The target was a Sel1 repeat family protein from an unclassified Dorea.

Target sequence: MEELLKLAEAGDTDAMYQLGRAYQFAKFDDAPDYEKAFFWYSKAAQLRHIEAMTSVADALSLGRGCKRDLEMAHVWYQEVYEIARSGR

Starting binder sequence: SVIEEIEELVERGDEDEAKRLVEERLRAYAESEDPLSEEEIREIHILNLLEVAFAAGDREMVLELLNQ

Here is the predicted structure of the unmutated complex.
């Protein structure tokens, strides 16, 4: 945890994403912390980390760690889709 | 699996039924409070991107997503 947190606070985008996963899959605690997962995924997504963008969209579509917002989820999924389409 | 069922529907031209199945599965996930496995998260990714690809009329992307 401390290593990931230091890297994430220093701006390491992959570390932000991994921190989000650690909270989502309860790597630090007995239960998931979806709010902390959403926070760190959102930071990575703002820096265009693709898997984090998808994770933010998932959280918004399900209302996990955030208020459910299907319109914003679709904005994020559309951006992921456009990246995948242009890389073809 | 539901992904294989959706693929079969798309291949035989039953796109409306494929879309319905995607929506039904996503609704089931949204109604559940159970912790999600990594495999279930991957399925949610695929289903949501399928909705975007269907809306865009992007058959090539639909088939690519189903073949993951």
């Amino acid at each position: 945890m401390e290593e990931l947190l230091k890297l994430a606070e220093a701006g390491d985008t992959d570390a932000m994403y991994q921190l989000g996963r650690a909270y989502q899959f309860a790597k630090f605690d007995d239960a998931p912390d979806y709010e902390k997962a959403f926070f760190w995924y959102s930071k990575a997504a703002q820096l265009r980390h693709i898997e984090a963008m998808t994770s933010v969209a998932d959280a918004l579509s399900l209302g996990r760690g955030c208020k459910r917002d299907l319109e914003m989820a679709h904005v994020w999924y559309q951006e992921v889709y456009e990246i995948a389409r242009s890389g073809r | 699996s539901v992904i294989e069922e959706i693929e079969e529907l798309v291949e035989r031209g039953d796109e409306d039924e494929a879309k319905r199945l995607v929506e039904e599965r996503l609704r089931a996930y949204a109604e559940s409070e159970d912790p999600l496995s990594e495999e279930e998260i991957r399925e949610i990714h695929i289903l949501n991107l399928l909705e975007v690809a269907f809306a865009a009329g992007d058959r090539e992307m639909v088939l690519e997503l189903l073949n993951q």

All structures and effects described here were predicted by computation, and none rests on a binding measurement.

The first mutant, I41M, replaced an isoleucine in helix 3 of the binder that only grazed target Gln24, Phe25 and Asp58. Predicted affinity was essentially unchanged, and the starting sequence remained the working design. Met41 did settle against target Phe25 and Asp58, but the closer contact apparently brought little net benefit in this setting.

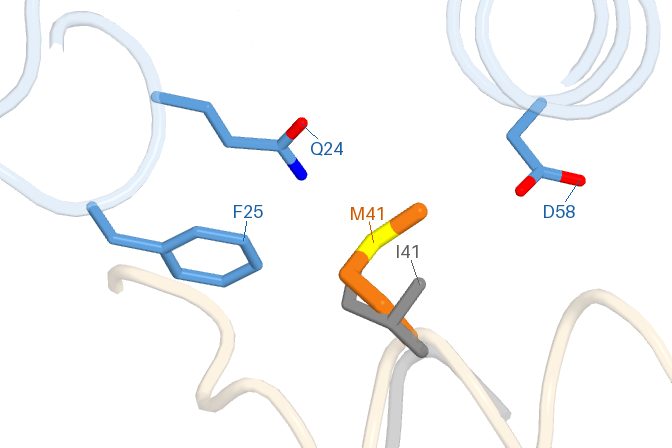
I41M beside target Gln24, Phe25 and Asp58, with the old side chain in gray, the new one in orange and target residues in blue. In every panel, a dashed line is a polar contact in that particular model; the discussion ignores those that don't recur across predictions.

In N48L+D58E, both mutations fell on residues that engaged target tyrosines. Binder Asn48, in helix 3, lay against Tyr77 and hydrogen-bonded to it, while binder Asp58, in the following loop, did the same with Tyr81. Predicted affinity fell sharply, and the pair was discarded. The mutant could not be placed reliably on the target. Leucine cannot form a side-chain hydrogen bond and glutamate holds its carboxylate farther out, so either mutation could have been responsible.

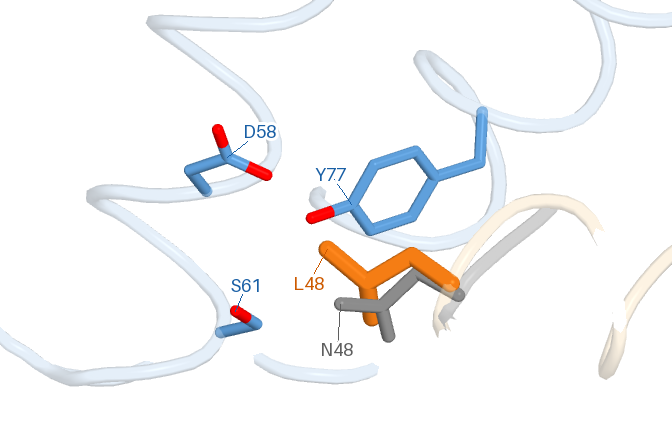
N48L, with the mutant superimposed on the earlier design's pose, near target Asp58, Ser61 and Tyr77.

E38F put an aromatic ring in helix 3, where binder Glu38 had formed a salt bridge with target Arg21 and rested against Phe25. The mutant was a far poorer predicted binder and was not kept. No dependable model of the complex emerged, suggesting that any aromatic contact with Phe25 could not make up for the lost charge pairing.

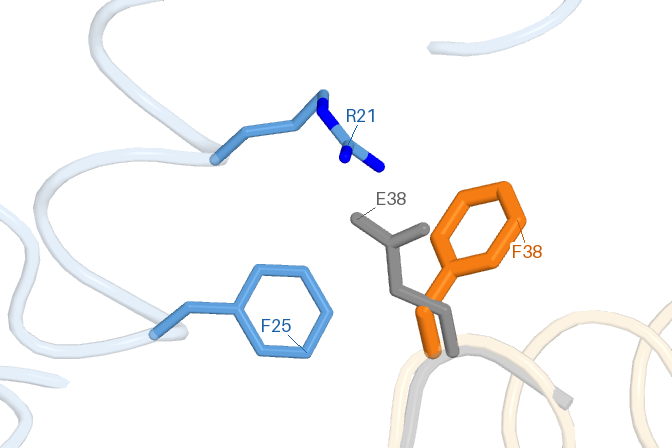
E38F with target Arg21 and Phe25.

Binder Ala30, in helix 2, lay just within reach of target Leu62 and Arg68, and A30R gave it a long, charged side chain. Predicted affinity rose, and this mutant became the working design. Arg30 lay against target Ser61, Leu62 and Arg68 and made a backbone hydrogen bond with Arg68. These contacts probably outweighed the repulsion between the neighbouring arginines.

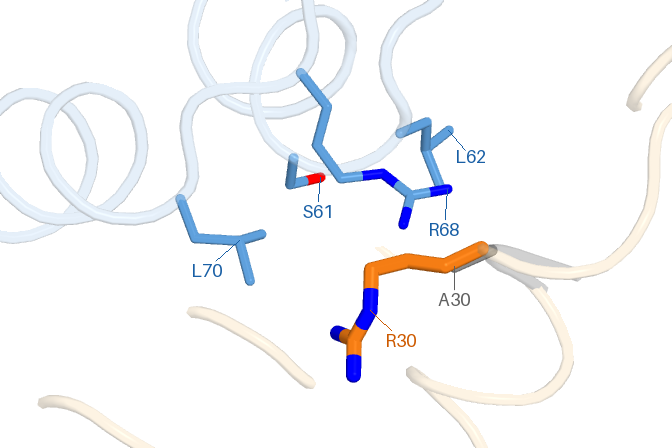
A30R among target Ser61, Leu62, Arg68 and Leu70.

Y29R placed another arginine in helix 2, replacing binder Tyr29, which had only brushed target Leu62. The predicted effect was neutral, so the working design stood. Arg29 was just as peripheral as the tyrosine, which may explain the result, although binder Arg30 picked up a contact with target Leu70.

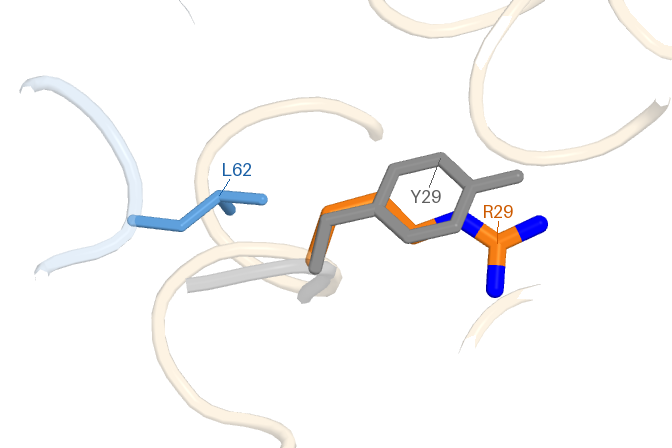
Y29R next to target Leu62.

D58N removed the charge from binder Asp58, which in the working design formed a salt bridge with target Arg88 as well as contacting and hydrogen-bonding to Tyr81. Predicted affinity decreased greatly, and the mutation was dropped. Asn58 held no stable contact with the target, and helix 3 changed partners: binder Leu49 lost target Val80, Val52 exchanged target Tyr77 and Gln78 for His74, and Asn48 gained a hydrogen bond to target Ser61. Since asparagine is close to aspartate in size, the carboxylate itself seemed to help hold this end of the binder in place.

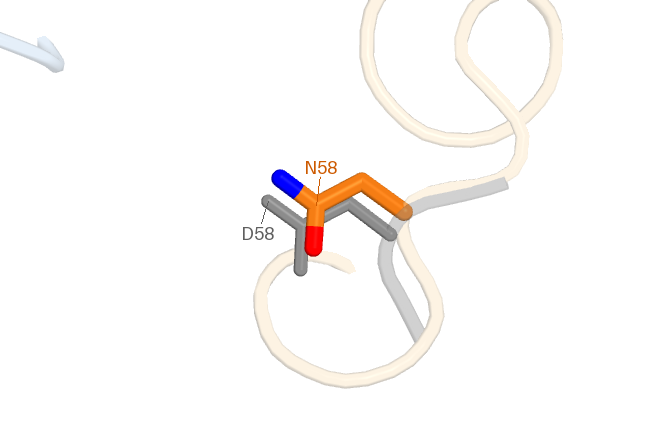
D58N, with the old binder superimposed on the new pose and no target residue near enough to be drawn.

E33D+D34E swapped adjacent acidic residues in the binder loop before helix 3. Glu33 had made glancing contact with target Arg64, and Asp34 a backbone hydrogen bond with it. Predicted affinity held steady, and the swap was not retained. Both interactions persisted, consistent with a backbone bond that depended little on side-chain length.

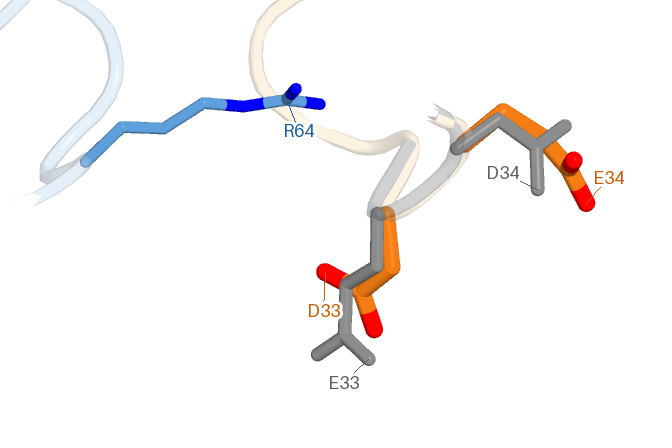
E33D+D34E alongside target Arg64.

H45G removed the side chain of binder His45, in helix 3, which had leaned on target Thr54 and hydrogen-bonded to target Asp58. The mutation was predicted to boost binding greatly and entered the working design. Gly45 made only faint contact with those residues, so the contacts alone did not explain the gain. Possibly the histidine had crowded this part of the interface, and the relief outweighed both the lost bond and glycine's usual cost in a helix.

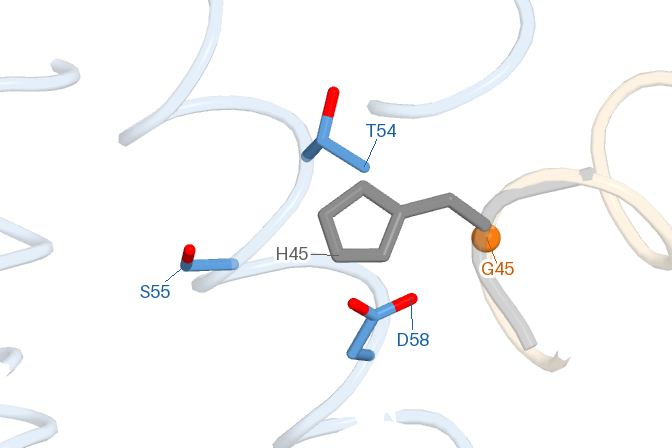
H45G opposite target Thr54, Ser55 and Asp58.

P35M replaced a binder loop proline that had skimmed target Tyr34 and Arg64. The mutant was neither a better nor a poorer predicted binder and was set aside. Met35 reached target Pro32, but a flexible contact at the edge of the site was probably worth little.

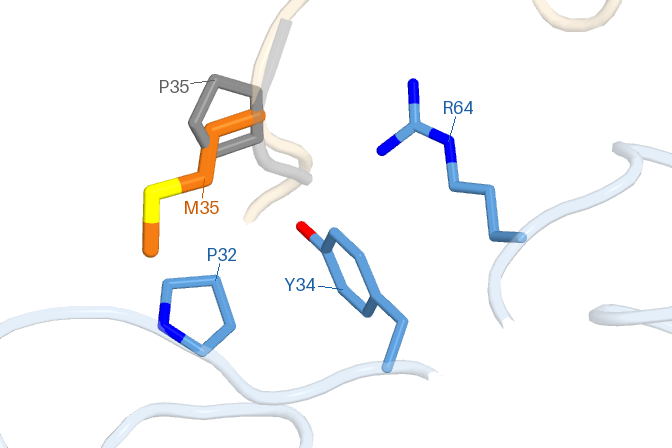
P35M with target Pro32, Tyr34 and Arg64.

D58E was next made alone, lengthening the binder loop residue that lay against target Tyr81 and hydrogen-bonded to it. The predicted effect was strongly negative, and aspartate stayed. Glu58 kept the hydrogen bond but no longer nestled against the tyrosine. Binder Glu60 lost its salt bridge to target Arg88 and Met61 its contact with target Ala84, although Arg30 regained target Leu62. Negative charge was evidently insufficient, and the short reach of aspartate appeared to matter too.

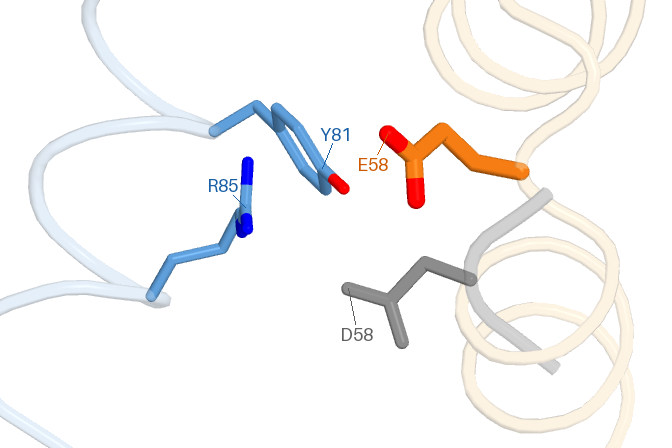
D58E near target Tyr81 and Arg85.

D58K exchanged the same binder aspartate, the partner of target Tyr81, for a long basic residue. Predicted affinity fell steeply, and the mutant was rejected. Its position on the target could not be established. Lysine offered neither the size nor the charge of aspartate, and it may also have been repelled by target Arg85.

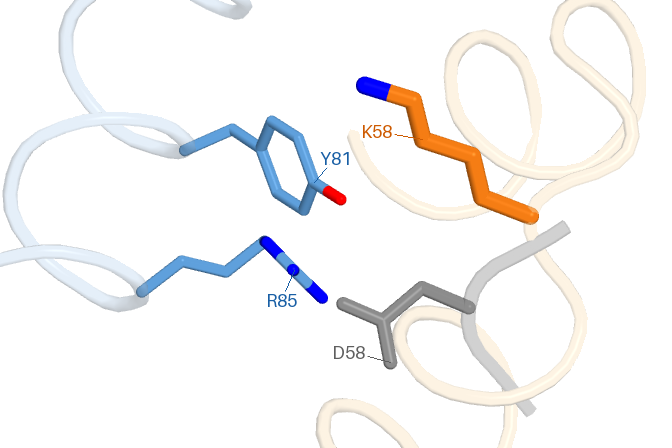
D58K near target Tyr81 and Arg85.

With N48Y, a tyrosine took the place of binder Asn48, which had contacted and hydrogen-bonded to target Tyr77. This was a much poorer predicted binder, and the working design was left as it was. The prediction gave no convincing bound arrangement. The ring was probably unable to reproduce the compact polar fit of the amide.

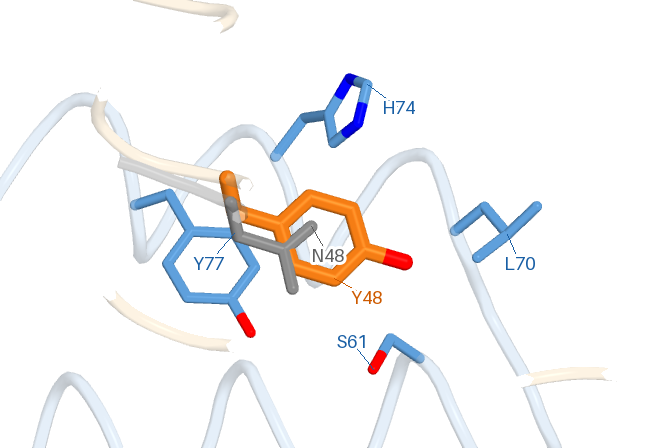
N48Y amid target Ser61, Leu70, His74 and Tyr77.

Y29R+I41M combined mutations previously made separately. Binder Tyr29 had been in marginal contact with target Leu62, and Ile41 with target Gln24, Phe25 and Asp58. Predicted affinity increased, and both mutations were carried forward. Arg29 still only brushed Leu62, whereas Met41 spread across target Phe25, Asp58 and now Leu62. Better hydrophobic packing was a plausible cause, but neither mutation could be given the credit, since each had been neutral alone and the working design had changed in the meantime.

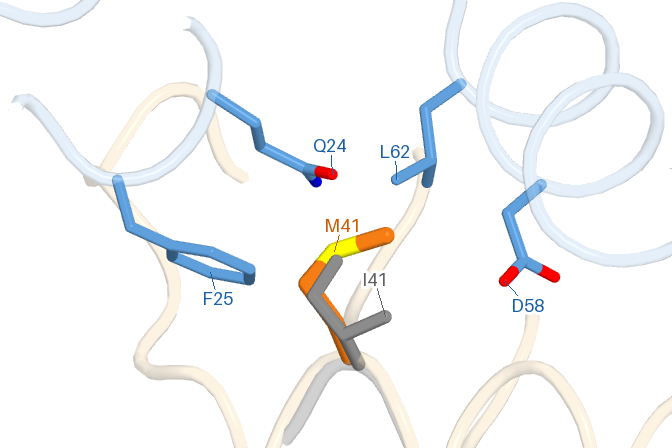
I41M, from Y29R+I41M, with target Gln24, Phe25, Asp58 and Leu62.

E51L+D58H removed acidic side chains from binder Glu51, a helix 3 residue with no lasting target contact, and binder Asp58, which bonded to and rested on target Tyr81. The pair was predicted to diminish binding severely and was not adopted. No well-defined complex was obtained. The earlier mutants at position 58 made D58H the likelier cause, although E51L was not tested alone.

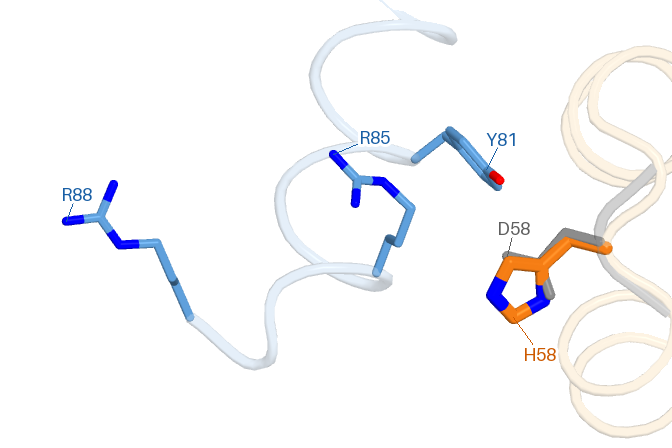
D58H with target Tyr81, Arg85 and Arg88.

A56L enlarged binder Ala56, which sat against target Tyr81 near the end of helix 3. A large decrease in predicted affinity followed, and alanine was kept. Leu56 only grazed target Gln78, while binder Val52 lost target Tyr77 and Gln78, and Arg30 lost target Leu70. Losses so far apart suggested that the added bulk had displaced the binder.

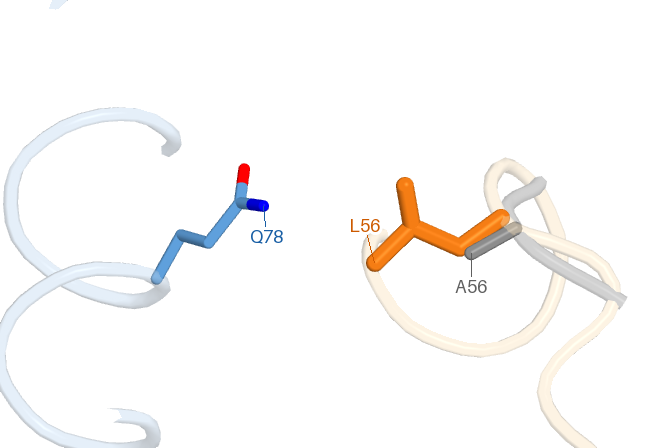
A56L beside target Gln78, with the old binder superimposed on the new pose.

I44M substituted an unbranched side chain for binder Ile44, which contacted target Leu62 from helix 3. Predicted affinity fell, and the mutation was not kept. Met44 touched target Asp58 as well as Leu62, and binder Ala53 reached target Tyr81, but Arg30 parted from target Leu70 and Leu36 from target Arg64. The local gain may have come at the expense of the fit of helix 2 and the adjoining loop.

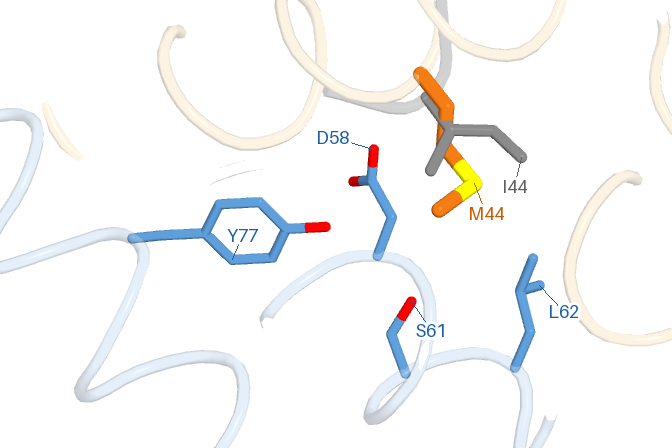
I44M with target Asp58, Ser61, Leu62 and Tyr77.

G45K restored a side chain at binder position 45, where glycine made only light contact with target Thr54, Asp58 and Tyr77. The predicted effect was negative, and glycine remained. Lys45 did form a salt bridge with target Asp58. As with histidine, the cost of accommodating a large polar side chain here seemed to exceed the value of its bond.

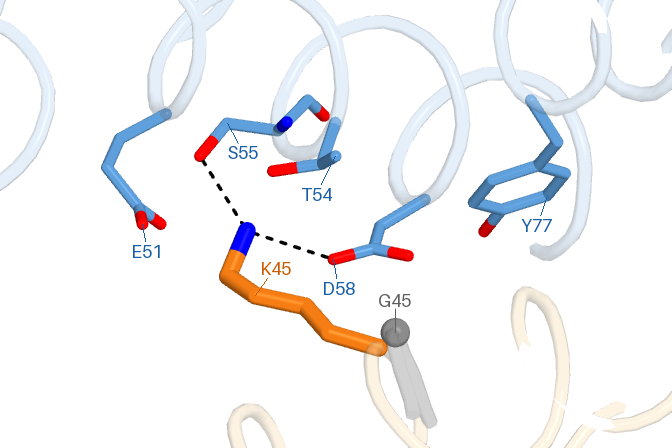
G45K facing target Glu51, Thr54, Ser55, Asp58 and Tyr77.

The best design overall was Y29R+A30R+I41M+H45G, a far better predicted binder than the starting sequence, with a confidently modelled interface.

Final binder sequence: SVIEEIEELVERGDEDEAKRLVEERLRARRESEDPLSEEEMREIGILNLLEVAFAAGDREMVLELLNQ

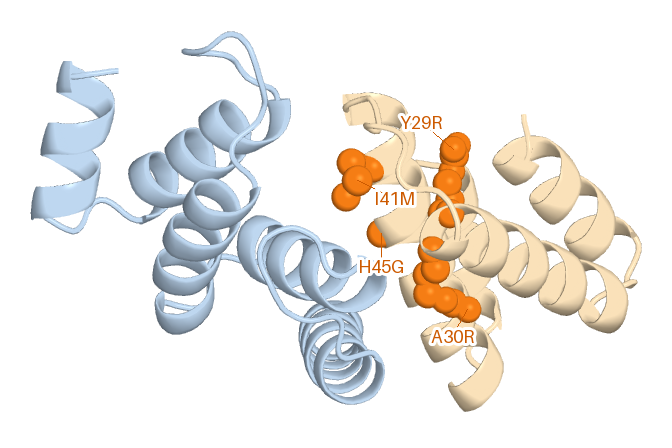
The whole final complex, with the target in pale blue, the binder in pale orange and side chains that differ from the start as orange spheres.

The predictions favored an interface built mainly on binder helix 3. At one end, acidic Glu38 paired with target Arg21 and Lys27, and hydrophobic Met41 and Ile44 together covered target Phe25 and Leu62. In the middle, glycine was preferred at position 45, opposite target Thr54 and Asp58, and the small amide of Asn48 suited target Tyr77. Farther along, binder Leu49, Val52, a small Ala56 and helix 4 Met61 supplied nonpolar contacts to the target surface from Tyr77 to Arg85, while the short, acidic binder Asp58 hydrogen-bonded to Tyr81. On the flank, binder Arg30 engaged target Arg68 and Leu70, and the binder loop held target Arg64 through backbone bonds at positions 32 and 34 and the side chain of Leu36. Met41 improved predicted affinity only in the mutant that also carried Arg29.

The predictions argued against replacing binder Glu38, Asn48 or Asp58, placing large side chains at positions 45 or 56, or exchanging Ile44 for methionine. The mutations tried at binder positions 33 to 35 were tolerated but brought no gain. Overall, side chains that fitted the available space appeared to be favored over larger ones that added a bond or contact.